# Nanobody variants against a TF-B3 domain-containing protein

The starting design is a 123-residue nanobody (VHH) modelled against a TF-B3 domain-containing protein from Brassiceae, with CDR2 forming the centre of the interface.

Target sequence: MNKMILDDPPNPAKIISKQLTKTDLVRNVKLPKKQTESVLTMMTGGTTENLQNGKEVKVLDYIEGNEYTVVLRCTENGKYHFGDGWSTMKHSLKLQEGEILSLYWDYKNQQFIII

Starting design: QLQLQESGPGLVKPSETLSLTCTVSGGYESGDRALEGWIRQPPGKGLEWIGDIVLGEYATYNPSLENRVTISVDTSKNQFSLKLSSVTAADTAVYYCARGLVNILSGLRIFVRGQGTLVTVSS

Predicted starting complex, target first:
Amino acid sequence: MNKMILDDPPNPAKIISKQLTKTDLVRNVKLPKKQTESVLTMMTGGTTENLQNGKEVKVLDYIEGNEYTVVLRCTENGKYHFGDGWSTMKHSLKLQEGEILSLYWDYKNQQFIII
Amino acid sequence: QLQLQESGPGLVKPSETLSLTCTVSGGYESGDRALEGWIRQPPGKGLEWIGDIVLGEYATYNPSLENRVTISVDTSKNQFSLKLSSVTAADTAVYYCARGLVNILSGLRIFVRGQGTLVTVSS
């Protein structure tokens, strides 16, 4: 992919935003389908097959300088979540129910940045 | 309400640097996180993403342009800018600045684009 073309004015295709539920904190966080699929179009190896097998993705907290590795997964039903690494990240960030987790996709470095 | 206005020369000679500024007016709310970006539309073609700058410091660029493009922010003037070096006729386009706001308290997401400015690369 050498050139990215947007159909509409700049959109949040590079952002996944999730208001965290209790289930997200007790289990794996479920990611919004349309937002996640938009990011996957800019992700190297962001294919259904790779996500079904689990794809390691870096997540950078730029402000605090902490880096996490999570496994991005897709179920057979087309549902997206973070698996391995989510527990470490959520505890390190002290995430609470009702908080908004917002992830910007940095496709140059192929990582999420927490915003 | 958030408004964006592009400014800069409408005509640039080949091999020179295209330089545009986006002036932002309008308010922030507590919890807002902003990204600033540039897109362009060459005549008769679709919109092309140029790059973004996140948190005022972390820039990402379209790989096809990355060696020629710089986006920077001047928070003291409520402005951000685009520089595209070594331009050719292929860089003739309408250039738009854009800002995305994500509010980390409410989850509200807003994208706003300027009106656009035509930049022609010609001798």
């Amino acid at each position: 992919m050498n050139k990215m073309i947007l159909d509409d004015p700049p959109n949040p295709a590079k952002i996944i935003s999730k208001q965290l539920t209790k289930t997200d904190l007790v289990r794996n966080v479920k990611l919004p389908k349309k937002q996640t699929e938009s990011v996957l179009t800019m992700m190297t190896g962001g294919t259904t097959e790779n996500l079904q097998n689990g794809k390691e993705v870096k997540v950078l907290d730029y402000i605090e300088g902490n880096e996490y590795t999570v496994v991005l997964r897709c179920t057979e039903n087309g549902k997206y979540h973070f698996g391995d690494g989510w527990s470490t990240m959520k505890h390190s960030l002290k995430l609470q129910e009702g908080e908004i987790l917002s992830l910007y996709w940095d496709y140059k470095n192929q990582q999420f940045i927490i915003i | 309400q958030l408004q964006l206005q592009e400014s800069g020369p409408g005509l640039v000679k080949p091999s020179e640097t295209l330089s545009l500024t986006c002036t932002v007016s309008g308010g922030y709310e507590s919890g807002d996180r902003a990204l600033e970006g540039w897109i362009r539309q060459p005549p008769g073609k679709g919109l092309e993403w140029i790059g973004d700058i996140v948190l005022g410091e972390y820039a990402t660029y379209n790989p096809s342009l990355e060696n020629r493009v710089t986006i920077s922010v001047d928070t003291s003037k409520n402005q951000f800018s685009l520089k595209l070096s070594s331009v050719t006729a292929a860089d003739t386009a309408v250039y738009y600045c854009a800002r995305g706001l994500v509010n980390i308290l409410s989850g509200l997401r807003i994208f706003v684009r300027g009106q656009g400015t035509l930049v022609t690369v010609s001798s």

All structures and binding changes are computed rather than measured, and reflect how a predictive model rates each variant's interface. Numbering is sequential along each chain and follows no antibody scheme.

In CDR2, Asp52 forms a salt bridge with target Lys14, and both Asp52 and Thr60 hydrogen-bond to target Tyr104. Binder Tyr58 lies against target Tyr62 and Ile113 and hydrogen-bonds to target Asp106, Asn109 and Gln111. CDR1 meets target Ile15, Tyr104 and Ile115, the framework covers target Lys14 and Tyr107, and CDR3 reaches target Pro12, Ile15 and Gln35. Each round is compared with the incumbent, the best design up to that point.

## The CDR3 side of the interface

In round 1, F111L gives a predicted affinity that is compromised. Binder Phe111 rests on target Pro12, whereas the leucine variant cannot be placed reliably. Aromatic rings stack well against proline, and a branched aliphatic side chain may be a poor substitute for that flat face.

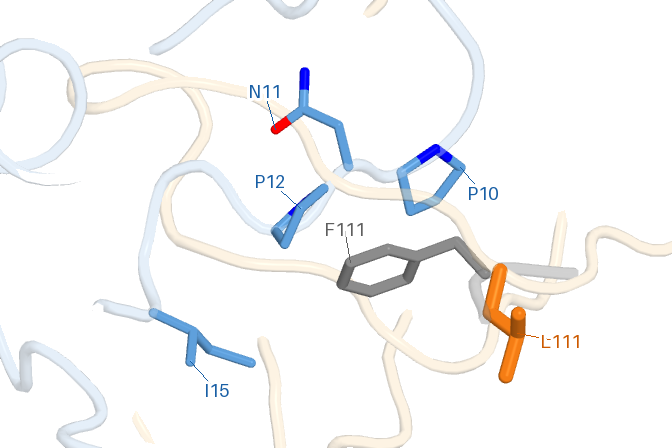
F111L overlaid on the earlier pose, with the old side chain gray, the new one orange, and target Pro10, Asn11, Pro12 and Ile15 blue. Throughout, dashed lines are the polar contacts of just the one model drawn; the text goes by what most predictions agree on, which may be fewer bonds.

In round 2, T60K+G107P+R109E appears unfavorable to predicted binding. In the incumbent, Thr60 and Arg109 hydrogen-bond to target Tyr104 and Gln35 respectively, and Gly107 grazes target Ile100. The variant has no dependable binding mode. Lost hydrogen bonds, altered charge or a stiffer loop could each be responsible.

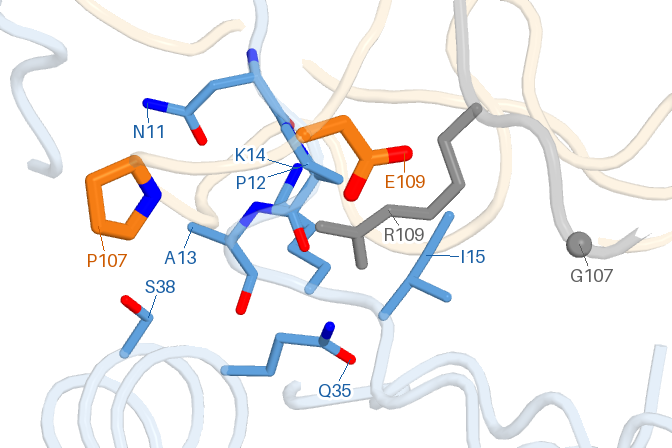
R109E and G107P overlaid on the earlier pose, near target Lys14, Ile15, Gln35 and Ser38.

Under F111Q, in round 3, computed affinity goes down. A polar amide replaces the ring that meets target Pro12, and the binder's placement becomes uncertain. With leucine also falling short, this position seems to prefer an aromatic surface.

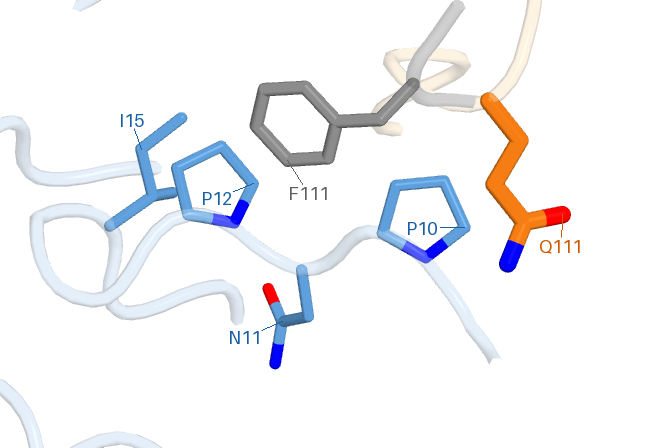
F111Q beside target Pro10, Asn11, Pro12 and Ile15.

Predicted affinity after N103P, in round 4, is reduced. Binder Asn103 makes only glancing contact with target Ile100, so direct interactions explain little. Proline may distort the CDR3 backbone, but the modelled complex is too uncertain to confirm this.

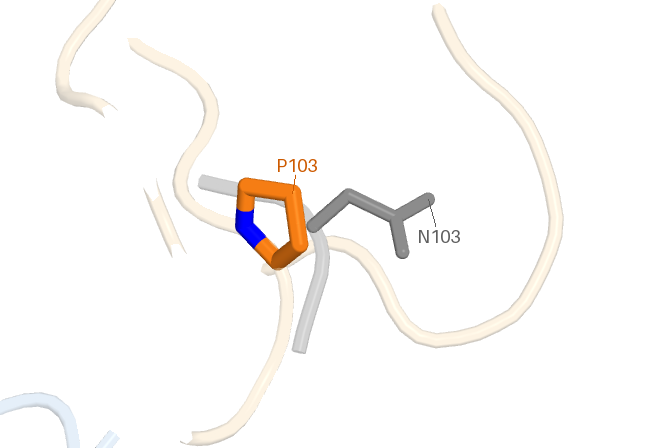
N103P overlaid on the earlier pose, with no target residue close enough to draw.

Introduced in round 5, N103L+R109L+F111L lowers the expected affinity. Leucines replace the binder side chains that meet target Ile100, Gln35 and Pro12, and no reliable arrangement emerges. F111L is unfavorable alone and could account for the loss, although the other edits may contribute. The starting design remains the incumbent.

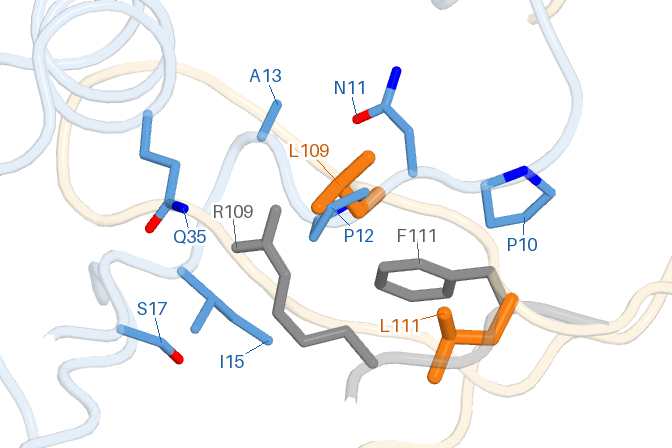
R109L and F111L overlaid on the earlier pose, near target Pro12, Ile15, Ser17 and Gln35.

## Around target Ile15 and Ser17

In round 6, L35V+Y61P+A98V is predicted to favor binding, and the variant becomes the incumbent. The binder shifts, and its Val35 keeps the leucine's contacts with target Ile15 and Tyr104 while adding Ile115. Binder position 61 gives up a faint contact with target Tyr107, and position 98 has no consistent partner before or after. The shorter valine may fit this hydrophobic patch better, but the round does not separate the three edits.

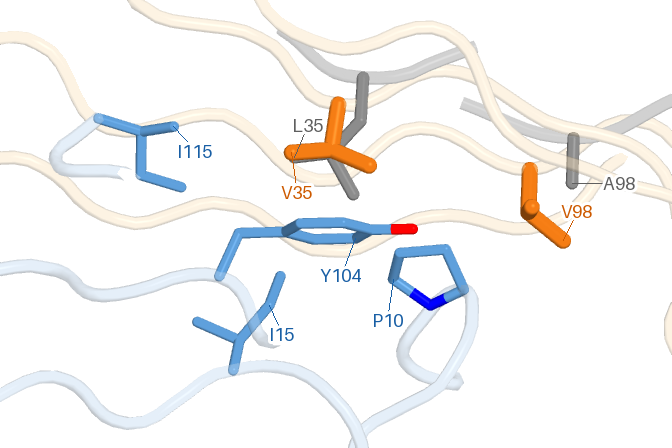
L35V and A98V with target Pro10, Ile15, Tyr104 and Ile115.

Under G100A, in round 7, modelled affinity goes up, and the edit is carried forward. Binder Gly100 has no persistent target contact, whereas alanine brushes target Ile15. Binder Phe111 also gains contact with target Asn11. The added methyl may fill a small gap or restrain the base of CDR3, since alanine permits fewer backbone conformations than glycine.

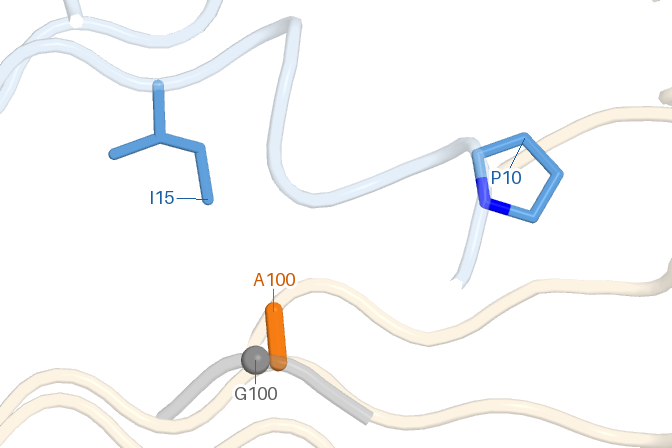
G100A near target Pro10 and Ile15.

Computed affinity after R109E, in round 8, is sharply reduced. The incumbent's Arg109 now lies against target Ser17, while glutamate only skims target Lys3 and Met4 in a shifted complex. New contacts form with target Tyr62, Ile100 and Ile115, but binder Tyr58 loses its hydrogen bonds to target Asp106 and Asn109, and binder Pro63 leaves target Lys108. The charge reversal appears to disturb interactions well beyond CDR3.

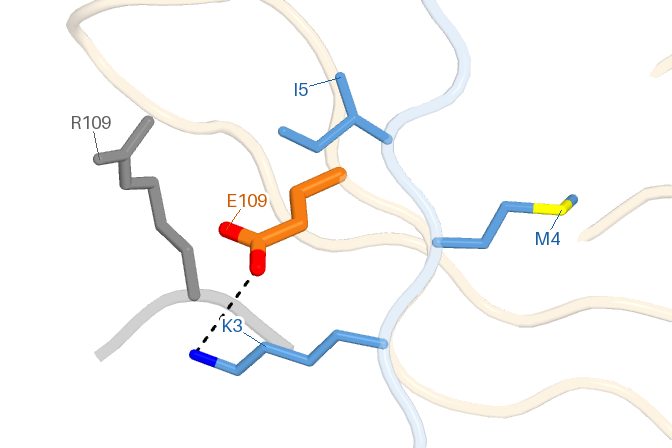
R109E near target Lys3, Met4 and Ile5, with the old binder overlaid on the new pose.

## The target Tyr104 patch and the base of CDR3

Introduced in round 9, T60W gives a predicted affinity that is severely compromised. Binder Thr60 hydrogen-bonds to target Tyr104 and sits against both that residue and Asp106. With tryptophan, the model finds no convincing placement. The indole is probably too large for a site suited to a small hydroxyl-bearing side chain.

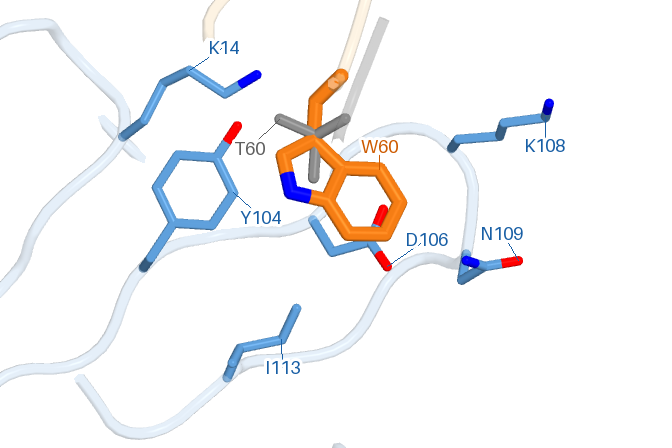
T60W among target Lys14, Tyr104, Asp106 and Ile113.

In round 10, V98A seems inconsequential for predicted binding, so the incumbent keeps Val98. The valine has no regular target partner, and alanine only lightly meets target Pro9 and Pro10. As the binder shifts, its Arg33 gains target Ile63, while contacts with target Lys108 and Asn11 lapse. This reversion suggests that the gain in round 6 owes more to L35V, Y61P or both.

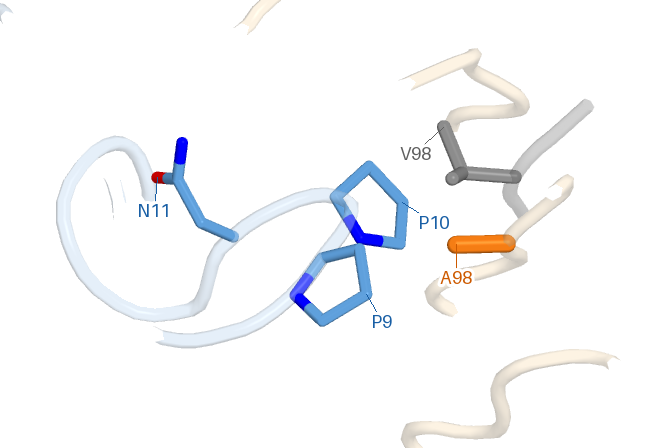
V98A near target Pro9, Pro10 and Asn11.

Under D52Y+E57Q+P61Q, in round 11, expected affinity falls steeply. In the incumbent, Asp52 bonds to target Lys14 and Tyr104, Glu57 leans on target Tyr62, and Pro61 just reaches target Lys108. The variant's orientation is unresolved. Replacing a salt-bridging carboxylate with a bulky neutral ring is a plausible cause, though the effect of D52Y is not isolated.

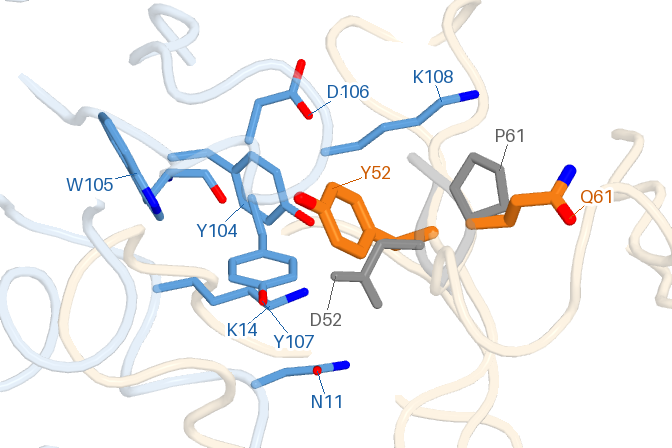
D52Y and P61Q overlaid on the earlier pose, near target Lys14, Tyr104, Tyr107 and Lys108.

Modelled affinity after T60H, in round 12, is greatly reduced. Histidine still contacts target Tyr104 and Asp106, but its hydrogen bond goes to Asp106 instead of Tyr104. The binder moves, its Trp49 and Asp52 lose their respective contact and salt bridge with target Lys14, and its Tyr58 loses the hydrogen bond to target Asp106. As with tryptophan, extra bulk here seems to unseat the surrounding network.

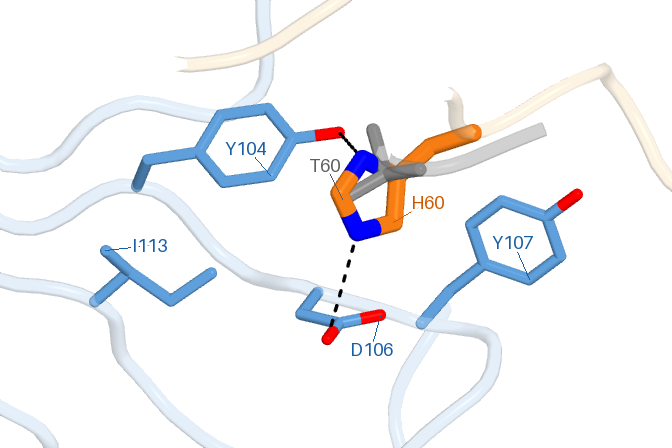
T60H with target Tyr104, Asp106, Tyr107 and Ile113.

## The CDR loops and the edge at target Ile100

Introduced alone in round 13, N103L weakens predicted affinity. Both side chains only graze target Ile100. In the shifted complex, binder Arg109 gains contact with target Ile15, including a backbone hydrogen bond, and binder Phe111 loses the incumbent's contact with target Ile5. These exchanges do not clearly explain the decline. Asparagine may support a loop shape that neither leucine nor proline preserves.

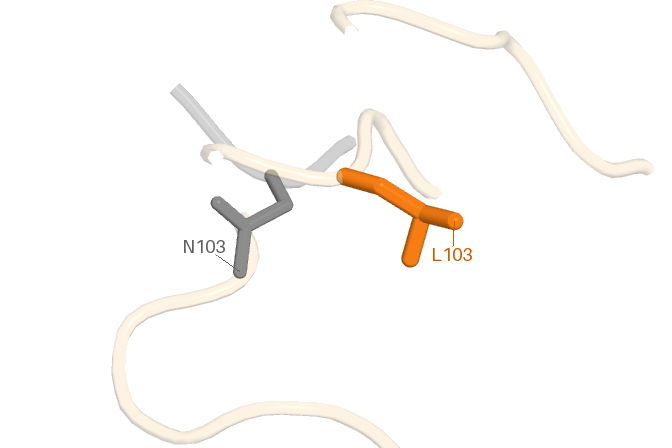
N103L, with no target residue near enough to be shown.

In round 14, D52S+Y58A+N103D appears strongly unfavorable to computed binding, and the complex cannot be modelled with confidence. The edits remove the charge that pairs with target Lys14, along with the tyrosine that contacts target Leu60, Tyr62 and Ile113 and hydrogen-bonds to Asp106, Asn109 and Gln111. They also add a charge near target Ile100. Loss of the CDR2 anchors is a likely explanation, but the individual costs are unknown.

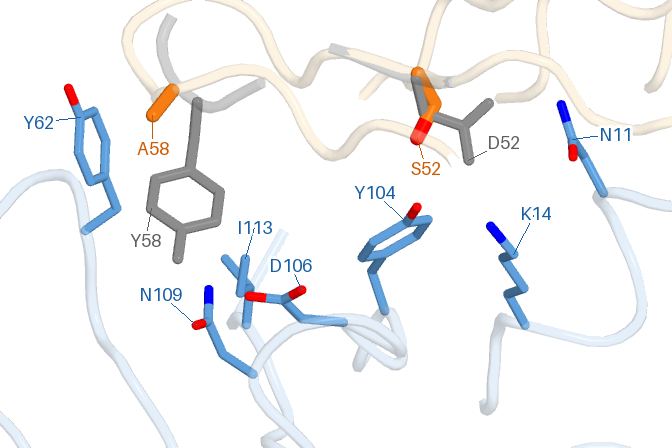
Y58A and D52S overlaid on the earlier pose, near target Lys14, Tyr62, Tyr104, Asp106 and Asn109.

Under A34I, in round 15, predicted affinity rises, and the variant becomes the incumbent. Neither residue makes a sustained target contact. The binder repositions, bringing its Val102 against target Ile15 while its Phe111 leaves target Ile5 and Asn11. The benefit is presumably indirect, perhaps arising from internal packing that helps position the loops.

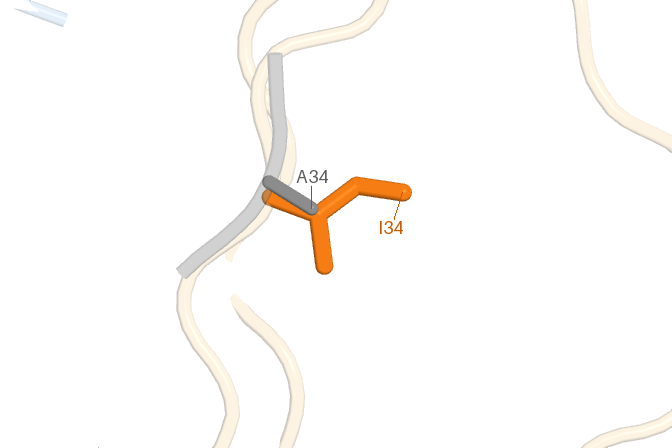
A34I, with no target residue within drawing distance.

Expected affinity after L105A, in round 16, is much reduced, and the incumbent stands. Binder Leu105 has only a marginal contact with target Ile100, and alanine retains none. The binder shifts and its Val102 separates from target Ile15. So large a loss suggests that the leucine helps support the CDR3 conformation.

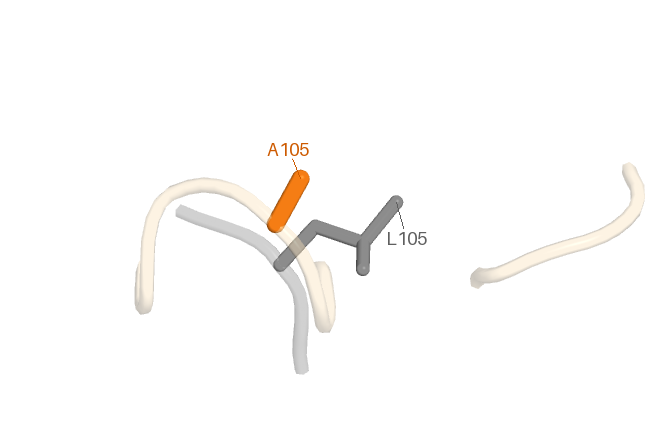
L105A, with no target residue close enough to appear.

## The resulting interface

The best design carries A34I+L35V+Y61P+A98V+G100A and is predicted to bind far better than the starting design, with a confidently modelled interface.

Final design: QLQLQESGPGLVKPSETLSLTCTVSGGYESGDRIVEGWIRQPPGKGLEWIGDIVLGEYATPNPSLENRVTISVDTSKNQFSLKLSSVTAADTAVYYCVRALVNILSGLRIFVRGQGTLVTVSS

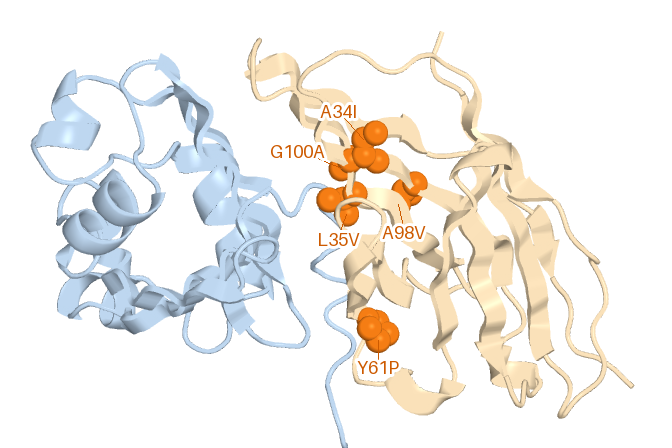
The whole final complex, with the target pale blue, the binder pale orange and the side chains that differ from the start as orange spheres.

The predictions favor a closely fitted polar core in CDR2. It consists of a short acidic residue at 52 for target Lys14 and Tyr104, a small hydroxyl-bearing residue at 60 for target Tyr104, and a tyrosine at 58 that meets target Tyr62 and Ile113 while hydrogen-bonding to Asp106 and Asn109. The case for binder positions 52 and 58 rests on contacts and combined edits, whereas position 60 is tested alone.

Around this core, binder Val35 and Val54 cover target Tyr104, and binder Arg33 and Leu55 cover target Ile115. Binder Trp49, Pro61 and Pro63 lie along target Lys14, Tyr107 and Lys108, with framework Glu66 forming a salt bridge to that last lysine.

In CDR3, the predictions favor an aromatic ring at 111 for target Pro12, a compact hydrophobic residue at 102 for target Ile15, and arginine at 109 to hydrogen-bond with target Ser17 and the Ile15 backbone. They also favor binder Ile34, Ala100, Asn103 and Leu105, which have little direct contact and probably shape the loops. They disfavor bulky rings at binder position 60, glutamate at 109, leucine or glutamine at 111, proline or leucine at 103, and truncation of Leu105.